# Minibinder design against a bacterial PTS EIIA type-2 domain-containing protein

Target sequence: MKLSTLINPGLIFPDLAENSKETLLSSLIDSLCLTDSSLKNSTINQLILKREELCSTALDNYVAVPHARIPGISKTYACIGICEKGVDFGSIDELKTKIFILILHPENAGNFHLEILRSVANIFGQKDIVEEILSKKNKDQIFQIIKSNEQQ

Starting binder: SEAANRQAFADAKEFVRGLAALIRKRVAKLRGRVGRRDARELREIEREALEGDDEKLARGVEADDRIIMDVLKTHFRFAVKVSEAARAQRQ

All structures, and all verdicts on whether a mutation helps or harms binding, are computed rather than measured.

## 1. E84F

Put simply, E84F is predicted to leave the binder holding the target just as before. Glu84, on binder helix 3, forms a salt bridge with target Lys127. Phenylalanine still rests against that lysine but cannot pair with its charge, which suggests the bridge is dispensable. The starting design remains the current lead.

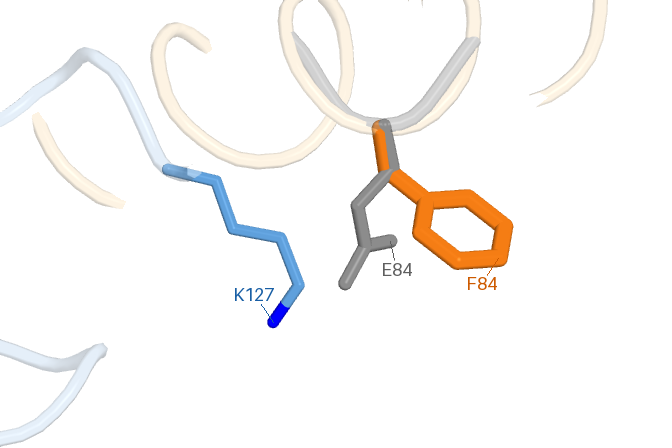
E84F beside target Lys127, with the old side chain in gray, the new one in orange and the target in blue. Here and below, any dashes link polar atoms that lie close in one sampled model; the text goes by what most predictions agree on, which may be fewer bonds.

## 2. L72F

Candidate L72F has a predicted affinity similar to the current lead's and is not kept. Leu72 on binder helix 3 sits against target Leu59 and Leu117. The larger ring also reaches target Val120 and Ala121, while binder Met69 loses touch with target Thr57. This hydrophobic patch appears to accept either side chain.

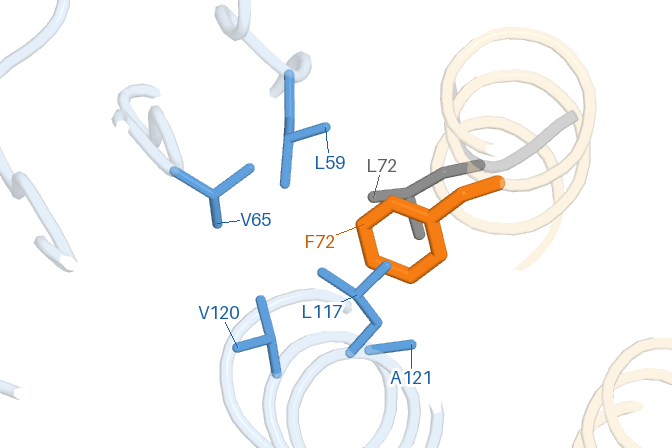
L72F among target Leu59, Val65, Leu117, Val120 and Ala121.

## 3. R77M

Once R77M is made, the modelled interaction is preserved. Arg77 on binder helix 3 only grazes target Asp60 and Ile92, and methionine grazes just the aspartate, so little seems to be at stake. The lead is unchanged.

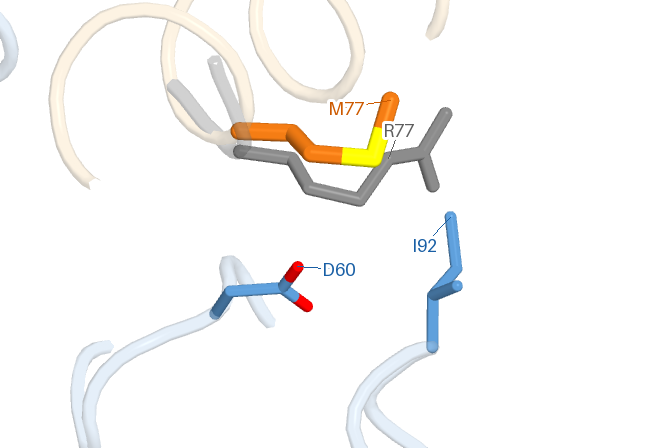
R77M near target Asp60 and Ile92.

## 4. L19A

The predicted effect of L19A on binding is negative. Leu19 on binder helix 1 lies against target Arg118, whereas alanine makes no lasting contact. Binder Arg26 also loses a hydrogen bond to target Asn122. The leucine, which stays, probably helps by covering the nonpolar stem of the target arginine.

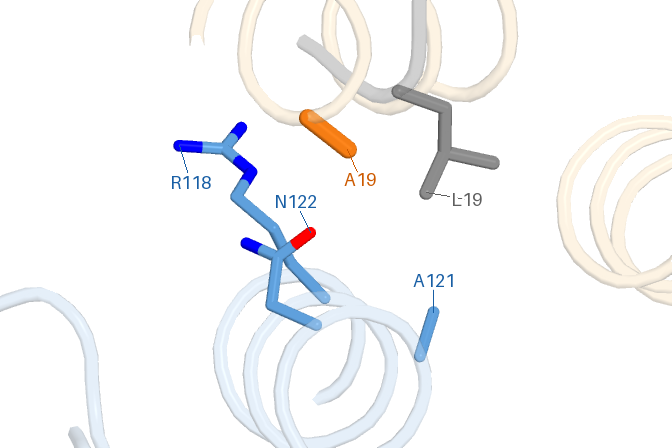
L19A with target Arg118, Ala121 and Asn122.

## 5. L22D+A79G

For L22D+A79G, computed binding shows a large gain over the current lead. Leu22 on binder helix 1 simply touches target Asn122. Aspartate keeps that contact, adds a hydrogen bond to it and forms a salt bridge with target Arg118. Position 79 on binder helix 3 only brushes target Gly125, before and after.

Nearby, the backbone of binder Gly18 gains a hydrogen bond to target Arg118, and binder Val80 makes a backbone-to-backbone bond with target Gly125, although binder Arg26 loses its hydrogen bonds to target Asn122. The charge pair is a plausible source of the gain, and glycine may let helix 3 settle closer, but this candidate cannot separate the two. Both mutations are carried forward.

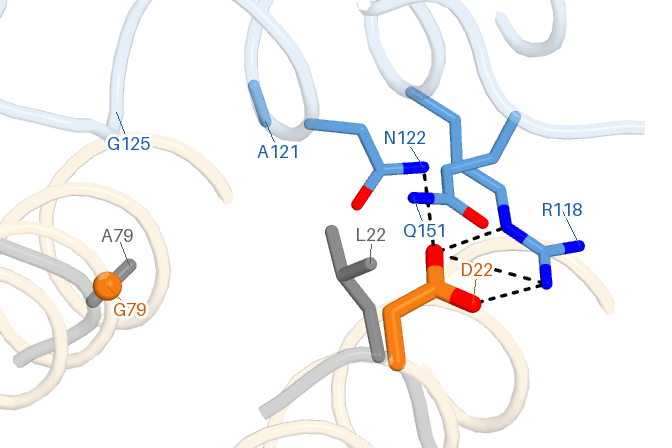
L22D+A79G with target Arg118, Ala121, Asn122, Gly125 and Gln151.

## 6. R87Y

Against the current lead, R87Y is predicted to bind more weakly and is dropped. Arg87 on binder helix 3 forms salt bridges with target Asp128 and Glu131, despite lying near the positive target Lys127. Tyrosine merely leans on Asp128, and binder Phe76 loses contact with target Asn61. A bulky neutral ring may be a poor match for this charged surface.

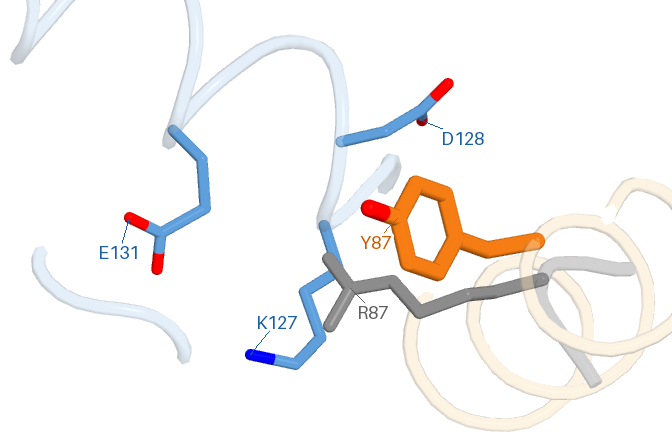
R87Y with target Lys127, Asp128 and Glu131.

## 7. D22G

In short, D22G is expected to make the binder stick far less tightly. Glycine gives up the salt bridge to target Arg118 and the hydrogen bond to target Asn122, and the backbone bond from binder Gly18 to that arginine goes too. Since binder Gly79 is still present, the result points to Asp22 as important in its own right, though glycine may also loosen helix 1. The aspartate stays.

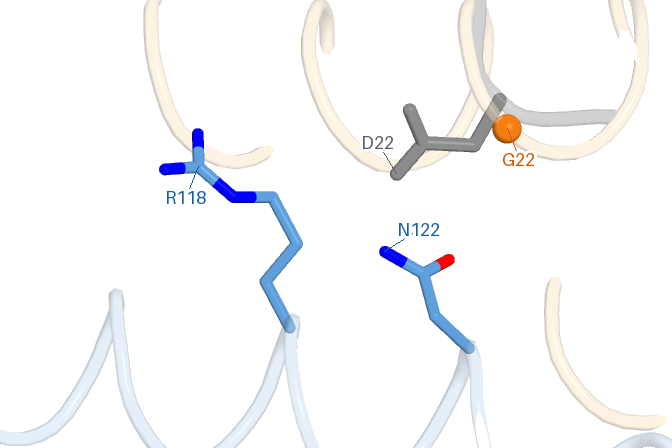
D22G facing target Arg118 and Asn122.

## 8. R77M

Candidate R77M, now made on the lead containing L22D+A79G, has a computed affinity similar to that lead's. In this background binder Arg77 forms a salt bridge with target Asp60 and rests on target Ile92, while methionine hardly reaches the aspartate. Those contacts apparently add little, and the mutation is not adopted.

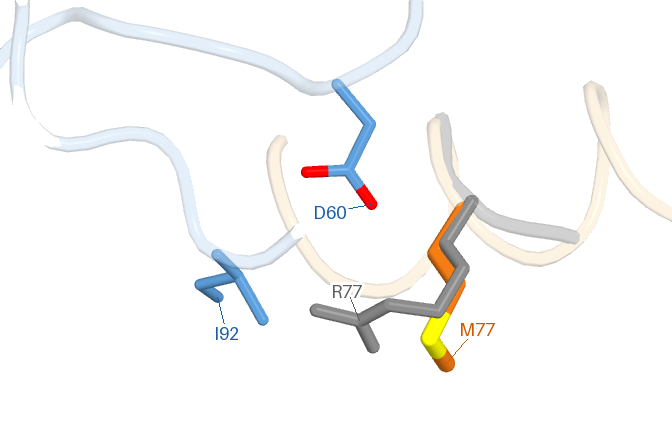
R77M alongside target Asp60 and Ile92.

## 9. H75F

With H75F in place, the predicted interaction is strengthened, and this candidate becomes the current lead. Neither histidine nor phenylalanine at this position on binder helix 3 holds a contact with the target. Elsewhere, binder Met69 gains contact with target Cys55, while hydrogen bonds are lost from the binder's Ala8 backbone to target Asn111 and from binder Asp22 to target Asn122. These shifts do not explain the gain; better packing within the binder is one possibility.

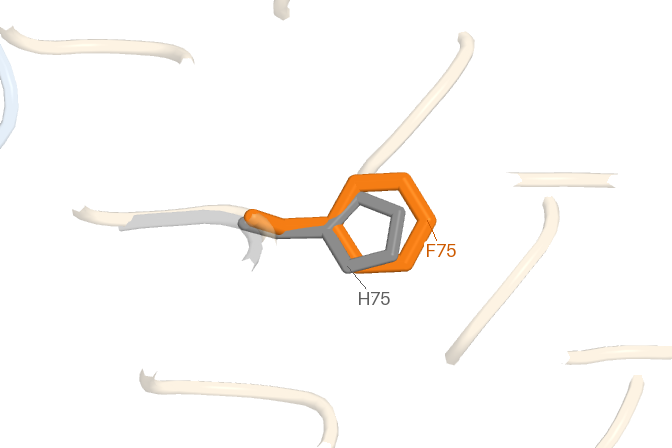
H75F, with no target residue close enough to be drawn.

## 10. D11M

The computed effect of D11M on binding is neutral. Both aspartate and methionine at this site on binder helix 1 lie against target Asn111, so the contact does not seem to need a charge. The lead keeps Asp11.

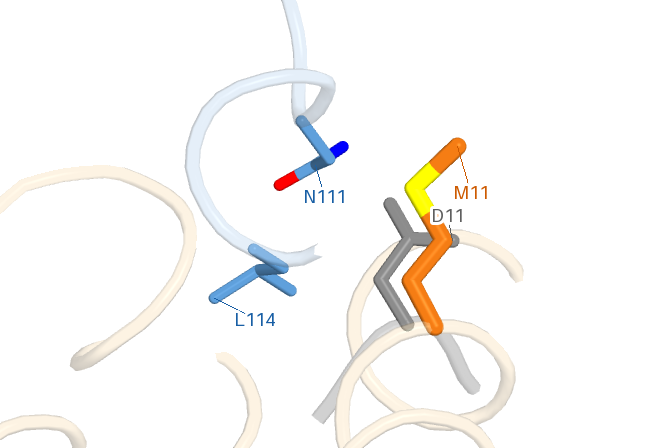
D11M near target Asn111 and Leu114.

## 11. D65Y+S83Y

For D65Y+S83Y, modelled binding shows a loss relative to the current lead. Both sites are on binder helix 3. Asp65 has a salt bridge with target Arg51 and a hydrogen bond to target His67; tyrosine instead lies against target Arg51 and His113 and hydrogen-bonds to target His105. Ser83 bonds to the backbone of target Lys127; tyrosine bonds to target Asp128 instead, still touching target Gln126.

Other contacts rearrange, with binder Gly18, Phe76 and Val80 losing their links to target Arg118, Val63 and Asn61, respectively. The large rings may disturb how the binder sits, but neither can be blamed alone. Neither is kept.

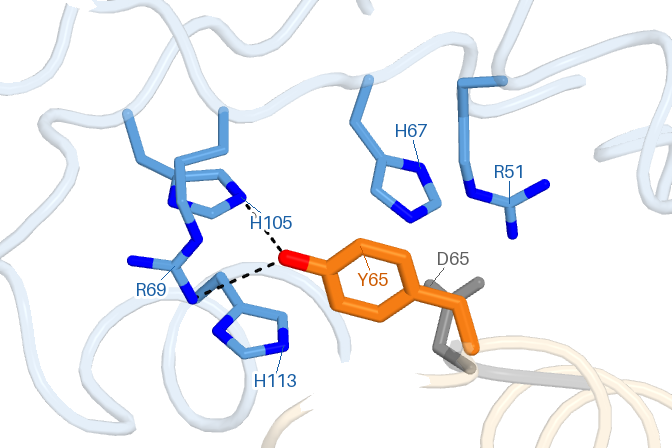
D65Y among target Arg51, His67, Arg69, His105 and His113.

## 12. R26T+M69V

Compared with the current lead, R26T+M69V is predicted to be equivalent. On binder helix 1, threonine loses the contact Arg26 makes with target Gln126. On helix 3, Met69 spans target Cys55, Thr57, Val65 and His67, whereas the shorter valine reaches only Cys55. The reach of these long side chains seems unnecessary, at least when both change together. The lead stays as it is.

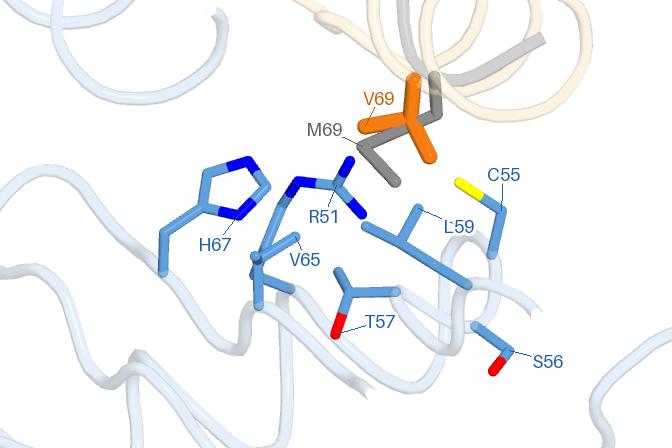
M69V with target Arg51, Cys55, Ser56, Thr57, Leu59, Val65 and His67.

## 13. R66H

Put simply, R66H is expected to leave the binder's grip unchanged. Arg66 on binder helix 3 touches target Leu54 and Cys55 and donates a hydrogen bond to the leucine's backbone. Histidine retains only the cysteine contact, and binder Asp65 loses its bond to target His67. These hydrogen bonds appear to contribute little. The mutation is not carried forward.

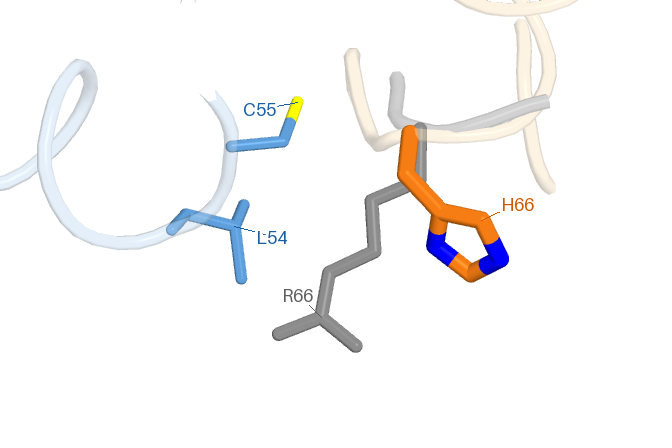
R66H beside target Leu54 and Cys55.

## 14. D53L

Candidate D53L has a higher predicted affinity than the current lead and replaces it. Position 53 lies on binder helix 2, where neither residue makes a persistent target contact, and no other contacts change, so the interface offers no explanation. Leucine generally favors helices more than aspartate does and also removes a negative charge, so an indirect effect on the binder's fold is conceivable.

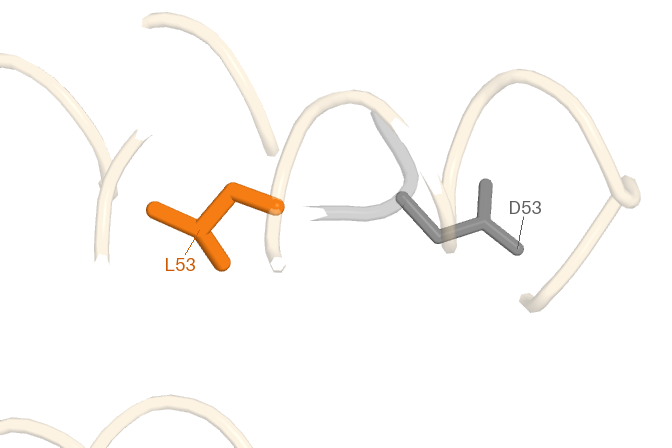
D53L, with no target residue near enough to show.

## 15. M69I+R87I

Once M69I+R87I is introduced on binder helix 3, the computed interaction matches that of the current lead, which is retained. Ile69 keeps target His67 but loses methionine's contacts with target Cys55, Thr57 and Val65. Ile87 touches target Asp128, without arginine's salt bridges to it and to target Glu131. Unless the two mutations offset each other, losing those bridges is not enough to account for the weaker prediction for R87Y.

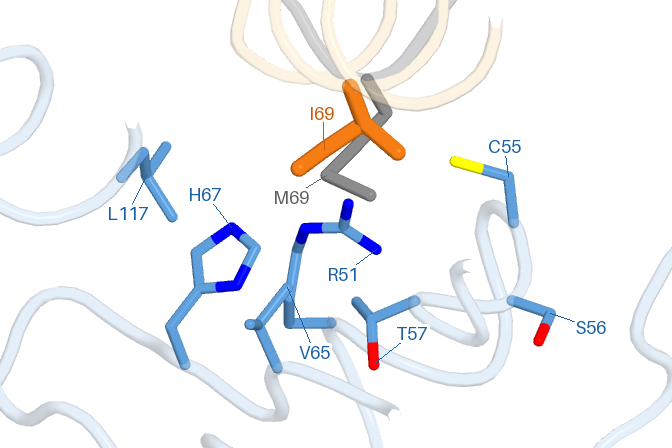
M69I with target Arg51, Cys55, Ser56, Thr57, Val65, His67 and Leu117.

## 16. A63F+V71I

The modelled effect of A63F+V71I on binding is neutral. Binder position 63 is in the loop before helix 3, and position 71 is within that helix. Neither engages the target steadily, before or after, so extra hydrophobic bulk off the interface does not automatically help. The lead is unchanged.

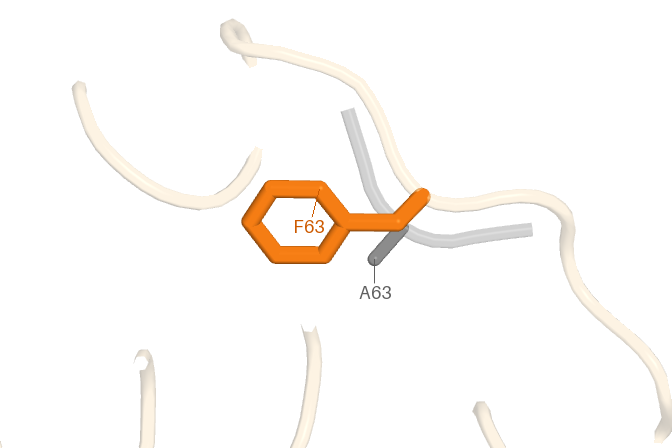
A63F, with no target residue within drawing range.

## 17. D65G

For D65G, predicted binding is on a par with the current lead. Removing the binder's Asp65 side chain eliminates its salt bridge with target Arg51 and its hydrogen bond to target His67, but the glycine backbone bonds to Arg51 and may compensate. The loss with D65Y+S83Y therefore more likely reflects tyrosine's bulk or the change at binder position 83 than the missing acid. The lead keeps Asp65.

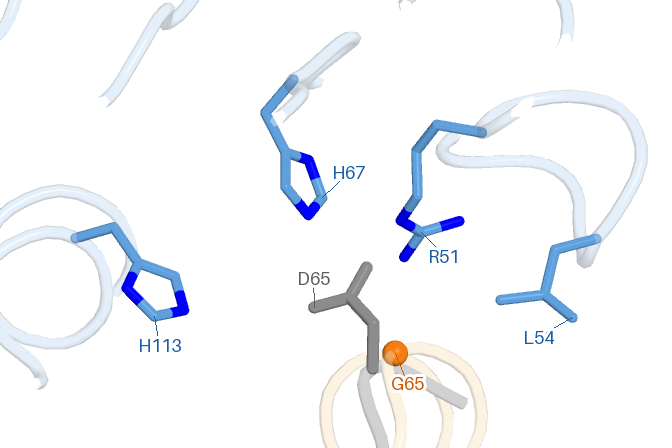
D65G with target Arg51, Leu54, His67 and His113.

## 18. R77K

Set against the current lead, R77K is computed to be equivalent and is not adopted. Lysine keeps the positive charge of binder Arg77 but only skims target Asp60, losing both the salt bridge and the contact with target Ile92. As with methionine, the position seems tolerant.

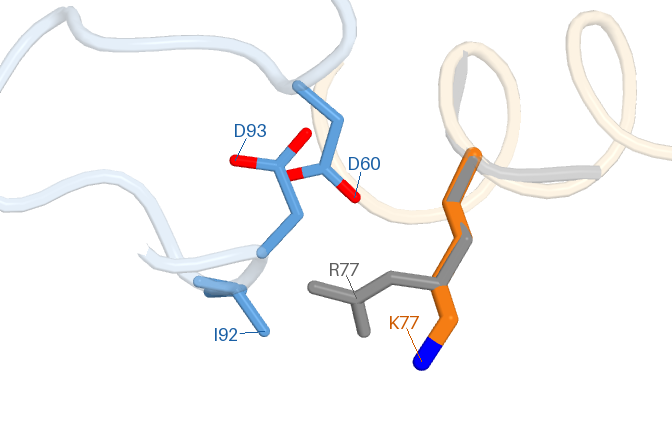
R77K near target Asp60, Ile92 and Asp93.

## Final design

The best design carries L22D+D53L+H75F+A79G. It is predicted to bind far better than the starting binder, and its interface is modelled with confidence.

Final sequence: SEAANRQAFADAKEFVRGLAADIRKRVAKLRGRVGRRDARELREIEREALEGLDEKLARGVEADDRIIMDVLKTFFRFGVKVSEAARAQRQ

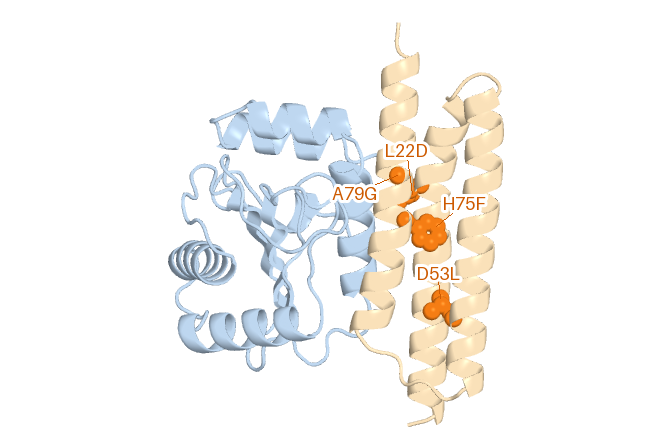
The final complex, with the target in pale blue, the binder in pale orange and side chains that differ from the start as orange spheres.

## What this target wants from a binder

The predictions most clearly favor engaging target Arg118 from binder helix 1, with an aspartate at position 22 to pair with its charge and a leucine at 19 to lie alongside it. They also favor Phe75 and Leu53 in the binder, although neither contacts the target. Gly79 accompanies a large gain but is never tested alone.

The modelled hydrophobic center places binder Phe15, Ile68, Leu72 and Phe76 over target Leu59, Val63, Leu114, Leu117, Ala121 and Phe124. Nonpolar side chains look appropriate here, though only position 72 is varied, and it accepts phenylalanine as well as leucine. Binder positions 11, 26, 65, 66, 69, 77, 84 and 87 each tolerate at least one substitution, alone or in a pair, often despite losing a salt bridge or hydrogen bond.

The predictions argue against trimming binder Leu19 to alanine or Asp22 to glycine, against tyrosine at 87, and against tyrosines at 65 and 83 together.